Designing a minibinder against an ArsR family transcriptional regulator

The target is a bacterial ArsR family transcriptional regulator: MTRTQTVTGDSGAGTPVPDPQEDDKLARLAKALGHPARIRIIRTLLRRRTCIGCDIVEEIGLAASTTSEHLRILKEAGLIIGEIARPRVCYSLDPTAAKPLMDFLRGIEAGNPPRLPE

The starting binder is: SSIEEMIRELEKELDEYIKRGFSPRLIRNLKKILREYRNEAVIEIIKGAIGLMLIMDEIRKRQ

This is the structural model for those sequences.
């Protein structure tokens, strides 16, 4: 059975319909960015134009296990990409992953805030 | 309350971004949202937005 778009006239279509998947994505991005250590990781990746590996542990100044946990959170939010560059794993930013949060800020500045949880 | 304390702390942090050259209108509207919604989900979103603003500020300084 194919999902069919309902095209019947809904003249109230200006109001956004709740989308739990979009809300979850925004919340996940916000949670990932709401920690000072994860901000430091992102700033380190921005400063180094190239993919970096184990150097990030040394630059962040946290225990290796703690740094790995922060990297996992950033990776699961889609903010960083890990790829294998033997002998190490190499991390880089995905610049498009923050777009929903950037659009959120732009909407708020313009006076058109996106839908927020009540 | 705990939510009131969270909001006050975020408002103080947001005020620092005016000094960094972010739009006063953006900062005012963020504060208005915090006070209007007064819930943990919106607080977490605003914390993430502040994190992104810090990153954007860093990018601008390097350009």
């Amino acid at each position: 059975m194919t999902r069919t778009q309902t095209v019947t006239g809904d003249s109230g279509a200006g109001t956004p319909v709740p989308d739990p998947q979009e809300d979850d994505k925004l919340a996940r991005l916000a949670k990932a960015l709401g920690h000072p250590a994860r901000i430091r990781i992102i700033r380190t990746l921005l400063r180094r134009r190239t993919c970096i590996g184990c150097d990030i542990v040394e630059e962040i100044g946290l225990a290796a296990s703690t740094t790995s946990e922060h990297l996992r959170i950033l990776k699961e939010a889609g903010l960083i990409i890990g790829e294998i560059a033997r002998p190490r794993v190499c991390y880089s930013l995905d610049p498009t992953a923050a777009k929903p949060l950037m659009d959120f800020l732009r909407g708020i500045e313009a006076g058109n805030p996106p839908r927020l949880p009540e | 309350s705990s939510i009131e304390e969270m909001i006050r702390e975020l408002e103080k942090e947001l005020d620092e971004y005016i000094k960094r050259g972010f739009s006063p209108r953006l900062i005012r509207n963020l504060k208005k949202i915090l006070r209007e919604y007064r819930n943990e989900a919106v607080i977490e979103i605003i914390k993430g937005a502040i994190g992104l603003m810090l990153i954007m500020d860093e990018i601008r300084k390097r350009q």

All structures and outcomes here are computed predictions, not measurements, and real binding may differ.

Does the I45L+I55T variant retain, exceed or fall short of the predicted binding of the starting design, our first reference? It falls far short. In the reference, binder I45 rests against target A30, F104 and P117, and binder I55 against target I42. The variant cannot be placed reliably on the target. Threonine may be too small and polar to partner target I42, but this round cannot separate that from the reshaping at position 45.

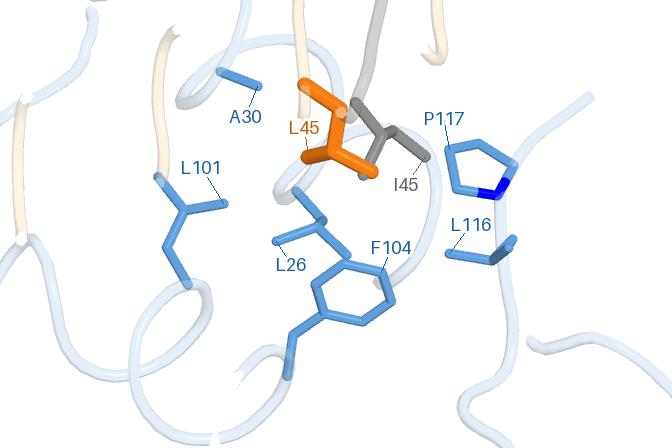
I45L is shown near target L26, A30, F104 and P117, with the old side chain gray, the new one orange and target residues blue. These views use one predicted model apiece and draw its polar contacts as dashes; the discussion ignores those that don't recur across predictions.

Is M56I+R62N predicted to strengthen or weaken binding? It is predicted to strengthen it, and becomes the reference. On the binder's third helix, M56 only grazes target L105, whereas I56 settles against target M102. Binder R62 lies close to target R47, another positive charge, while neutral N62 has no lasting contact. Better packing and less repulsion are both plausible contributors.

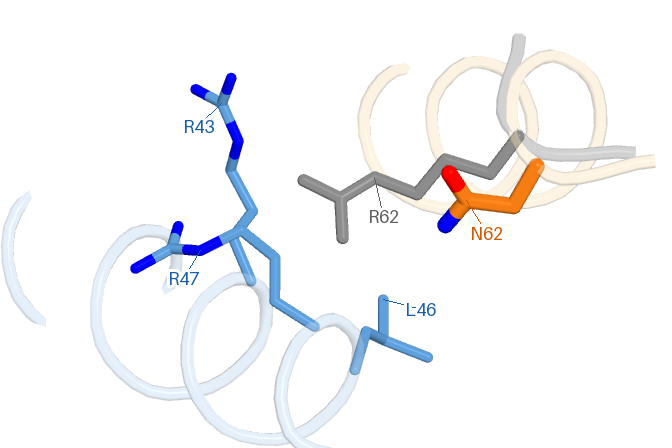
R62N is shown with target R43, L46 and R47.

Is complex formation favored or disfavored by L52V? It is strongly disfavored in the prediction. Binder L52 nestles among target L101, M102 and L105, and with valine no dependable complex emerges. Both side chains are hydrophobic, so the likely issue is shape: valine is shorter and branches closer to the backbone.

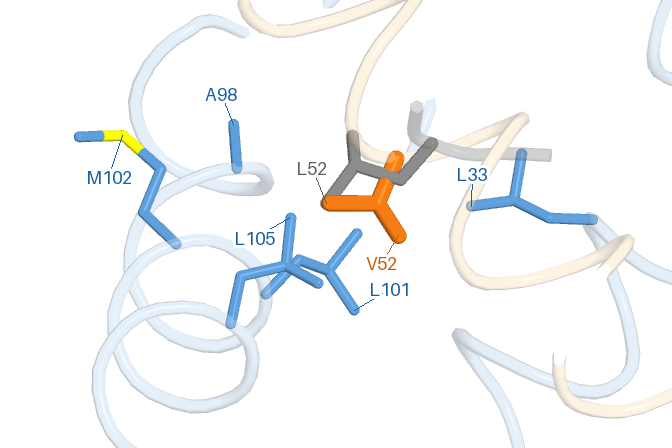
L52V is shown with target L33, A98, L101, M102 and L105.

Does R25Y match, exceed or fall short of the reference? Its predicted binding falls far short. R25, on the binder's second helix, hydrogen bonds to the backbone of target E109 and A110. Tyrosine merely brushes target E109, and binder M53 loses its contact with target L105. A rigid ring probably cannot reach backbone oxygens as flexible arginine does.

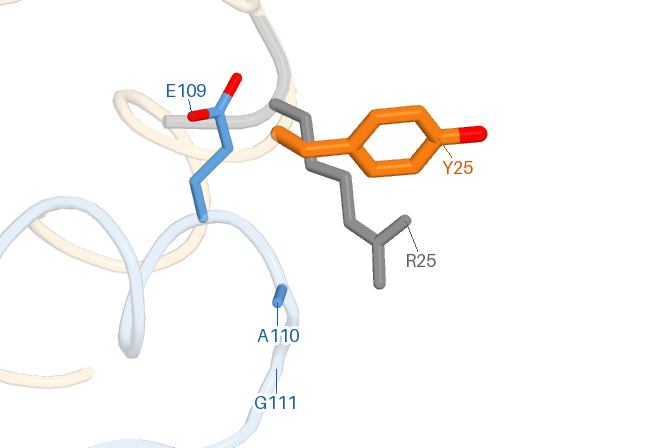
R25Y is shown with target E109, A110 and G111.

Should we expect S2D+N39G+G48I+G51V to strengthen or weaken binding? Expect much weaker binding, with no reliable placement. Binder S2 has no lasting target contact, and loop residue N39 hydrogen bonds to the backbone of target P117. Binder G48 skims target A30, L33, G34 and L101, and binder G51 skims target L33 and I39. These glycines may let the third helix approach closely, leaving no room for branched side chains, though no change is isolated here.

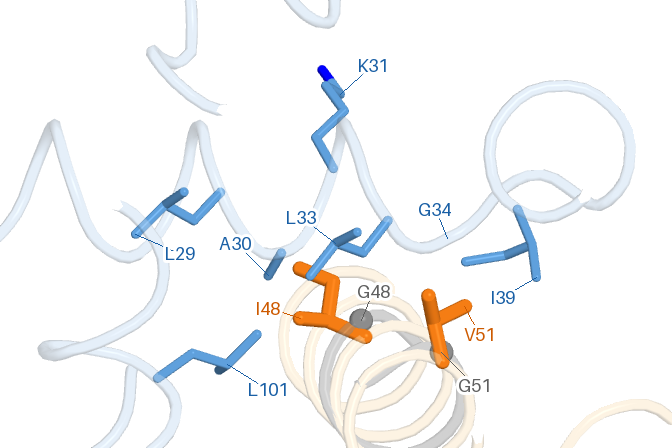
G48I+G51V is overlaid on the earlier design's pose, near target A30, L33, G34, I39 and L101.

Does L30R+Y37N+I55E+E58Y favor or disfavor the complex? It is predicted to disfavor it heavily, leaving no trustworthy arrangement. In the reference, binder L30 meets target I108, binder Y37 lies along target L116, P117 and E118, and binder I55 meets target I42. Binder E58 forms a salt bridge with target R43. The round puts charges at two hydrophobic contacts, removes a packing ring and gives up a charge pair, any of which could be costly.

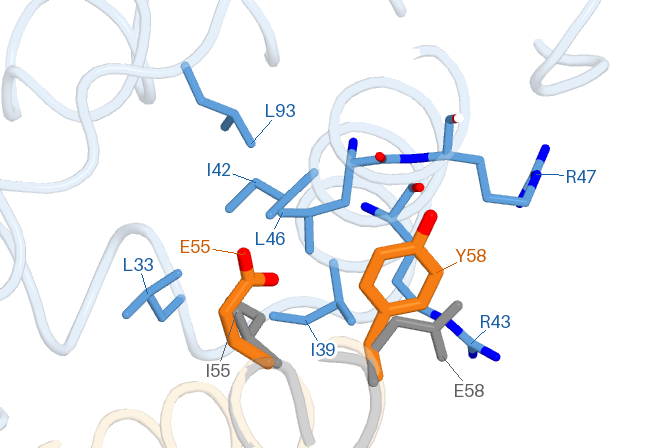
I55E+E58Y is overlaid on the earlier design's pose, near target I39, I42, R43 and L46.

Does L54E retain, exceed or fall short of the reference's binding? It exceeds it in the prediction and is carried forward. Binder L54 leans on target I39 and R43. Glutamate keeps the first contact and turns the second into a salt bridge. It seems to suit this mixed surface because its carbon stem can pack while its negative tip pairs with arginine.

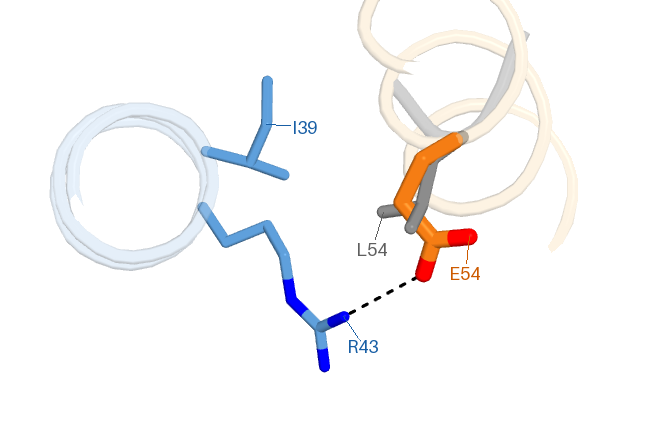
L54E is shown with target I39 and R43.

Is R25A+E44P predicted to tighten or loosen binding? It is predicted to loosen it greatly, and the binder finds no convincing position. In this reference, binder R25 only grazes target E109, as binder E44 does target A30, so these contacts explain little. Proline may disturb the third helix, and alanine lacks arginine's hydrogen bonding groups, but their effects cannot be separated.

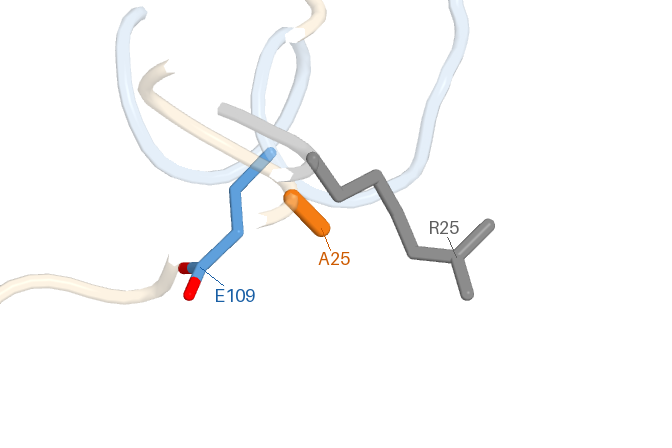
R25A is shown with target E109.

Is complex formation helped or hindered by A41G? It is greatly hindered in the model. Binder A41, early in the third helix, touches target P117, and glycine does not hold that contact. Binder Y37 and N39 also lose their contacts with target P117, and binder I45 leaves target A30. A single methyl group may both seat this region and steady the helix.

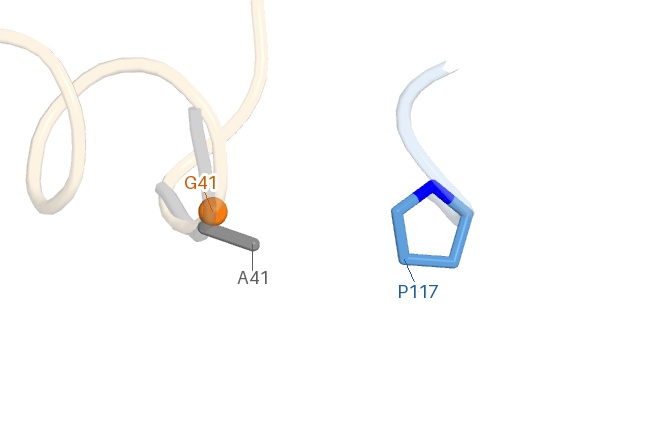
A41G is shown with target P117.

Does V42A keep, surpass or fall below the reference's binding? It is predicted to fall far below. Binder V42 lightly touches target L116 and P117, and alanine brushes only the former. Binder Y37 and N39 again lose their hold on target P117, while binder I45 trades target A30 for target L116. Valine may therefore matter mainly as a support for its neighbors.

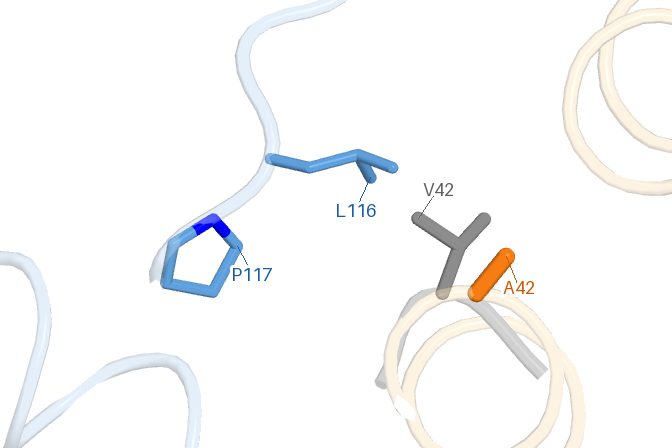
V42A is shown with target L116 and P117.

Is S23K expected to strengthen or weaken binding? It is expected to weaken it. S23, in a binder loop, sits against target E109 and hydrogen bonds to it, whereas lysine makes a salt bridge. Binder A49 and L52 gain contacts with target L105 and L33 respectively, but binder Y37, I45 and I46 lose theirs with target P117, A30 and F104. The longer side chain may win its charge pair at the cost of the wider fit.

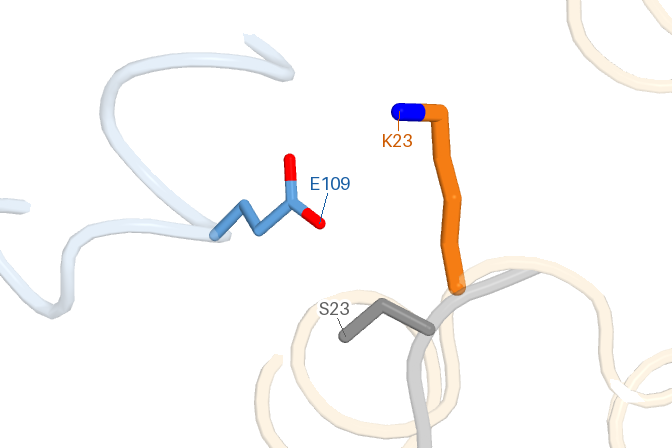
S23K is shown with target E109.

Is the complex favored or disfavored by G51A? It is strongly disfavored, with no dependable arrangement predicted. Binder G51 makes only glancing contact with target L33 and I39. Alanine usually stabilizes a helix, so the result suggests that the surfaces lie too close here to admit even a methyl group.

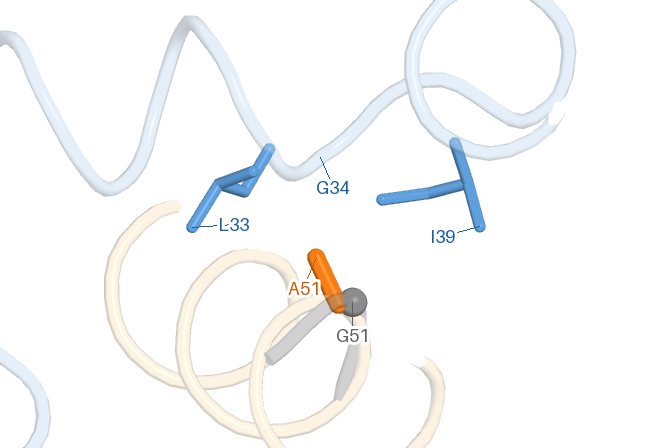
G51A is overlaid on the earlier design's pose, near target L33, G34 and I39.

Does L26H+G51M+I59F+N62W match, beat or trail the reference? It trails far behind in predicted binding and cannot be placed with confidence. In the reference, binder L26 fits against target L105, I108 and E109, binder I59 meets target L46, and binder N62 just reaches target R49. Polar histidine and the two large rings may fit poorly. Methionine at 51, facing target L33 and I39, is also suspect, since even alanine is poorly tolerated there.

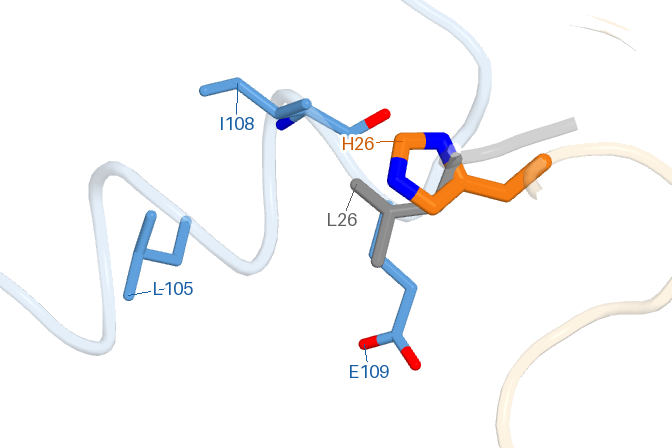
L26H is shown with target L105, I108 and E109.

Is R25Y+I56S predicted to strengthen or weaken binding? It is predicted to weaken it sharply. At binder position 25, both side chains only skim target E109, while serine at 56 gives up the packing against target M102. Binder A49 gains contact with target L105 as binder L26 loses it, and the bridge from binder E58 to target R43 breaks. R25Y is already damaging alone, so the cost of I56S remains uncertain.

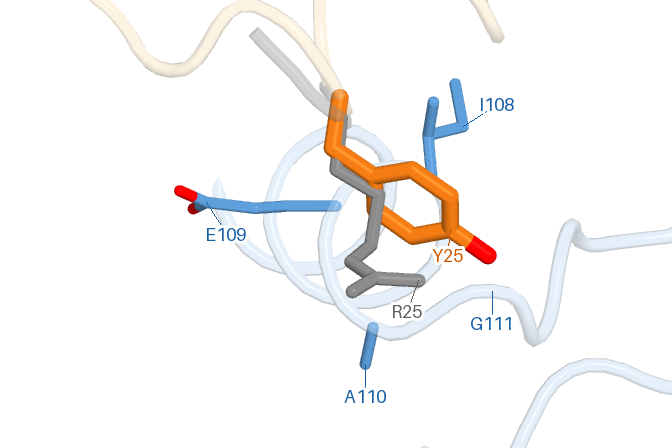
R25Y is shown with target I108, E109, A110 and G111.

Does L30F+N39E+A49G+E54R favor or disfavor complex formation? It strongly disfavors it, and no reliable complex is predicted. In the reference, binder L30 contacts target L105 and I108, binder N39 bonds to the backbone of target P117, and binder A49 grazes target L101, F104 and L105. Binder E54 touches target I39 and pairs with target R43. Reversing that charge probably brings repulsion, and glycine may loosen the helix, but any of the four changes could contribute.

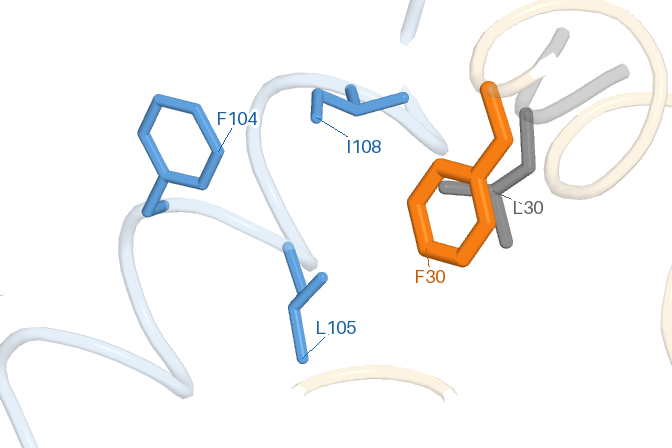
L30F is shown with target F104, L105 and I108.

Does I18V+I33F+E44V+I45L retain, exceed or fall short of the reference's binding? It is predicted to exceed it, and all four changes are kept. Binder I33 touches target I108 and L116, and phenylalanine extends that reach to target F104, P113 and P114. Binder V44 rests on target K31, where E44 only brushed target A30. Binder L45 keeps target F104 and exchanges target A30 and P117 for target L26. Position 18 has no lasting contact either way.

Elsewhere, binder L30 gains target F104 and binder Y37 bonds to the backbone of target L116. Binder Y37 and N39 release target P117, and binder S23 stops packing against target E109 but keeps its hydrogen bond. The broad ring at 33 is an appealing explanation, though it is never tested alone. I45L, part of the first round's loss, is evidently acceptable in this company.

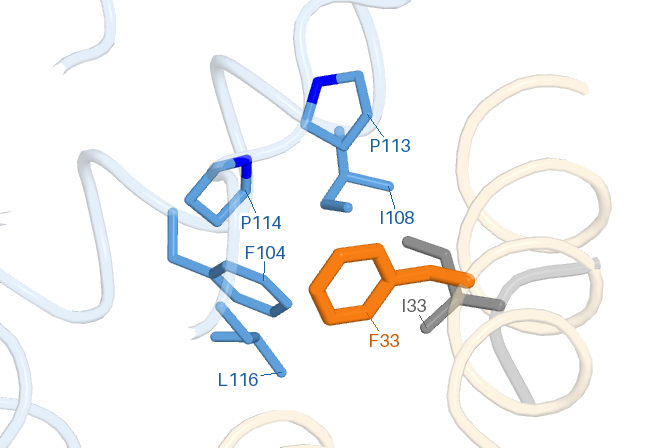
I33F is shown with target F104, I108, P113, P114 and L116.

Should S23H strengthen or weaken predicted binding? It weakens it. Binder S23 hydrogen bonds to target E109, while histidine holds no lasting contact. Binder A49 and L52 gain target F104 and L33 respectively, but binder R25 loses its bond to the backbone of target A110, and binder L30 and V42 lose target L105 and L116. Together with S23K, this suggests that the loop suits a small hydrogen bond donor.

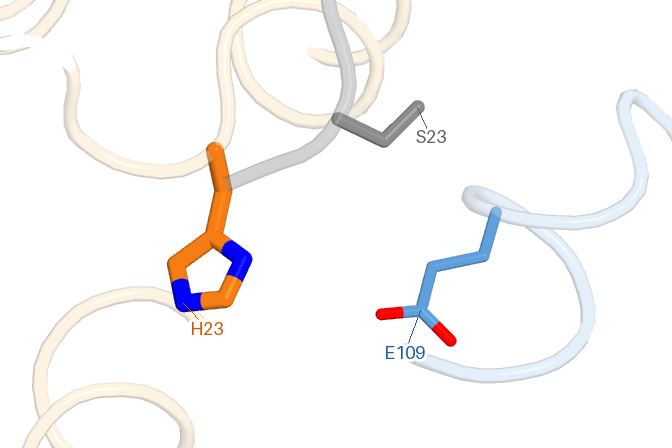
S23H is shown with target E109.

The best design overall carries I18V+I33F+E44V+I45L+L54E+M56I+R62N. It is predicted to bind far better than the start, with a confidently modelled interface.

Its sequence is: SSIEEMIRELEKELDEYVKRGFSPRLIRNLKKFLREYRNEAVIVLIKGAIGLMEIIDEIRKNQ

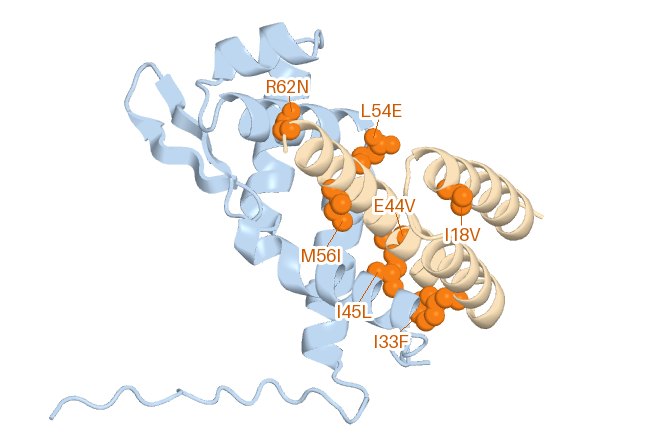
The whole final complex is shown with the target pale blue, the binder pale orange and side chains that differ from the start as orange spheres.

The predictions favor a binder that covers the target's hydrophobic surface with two helices. On the second helix, L26, L30 and an aromatic F33 gather around target F104, L105 and I108, with binder Y37 against target L116. On the third, leucine at 52 reaches target L101, M102 and L105. Aliphatic side chains at 45, 55, 56 and 59 meet target F104, I42, M102 and L46 respectively. Of these positions, only 52 is tested alone.

Around that core, the predictions favor acidic residues at 54 and 58 facing target R43, and serine at 23 and arginine at 25 near target E109. A neutral residue at 62 may help near target R47. They favor keeping glycine at 51, and perhaps at 48. They argue against trimming binder A41, V42 or L52, enlarging S23 or G51, putting tyrosine at 25 and, less certainly, placing polar side chains on the hydrophobic contacts.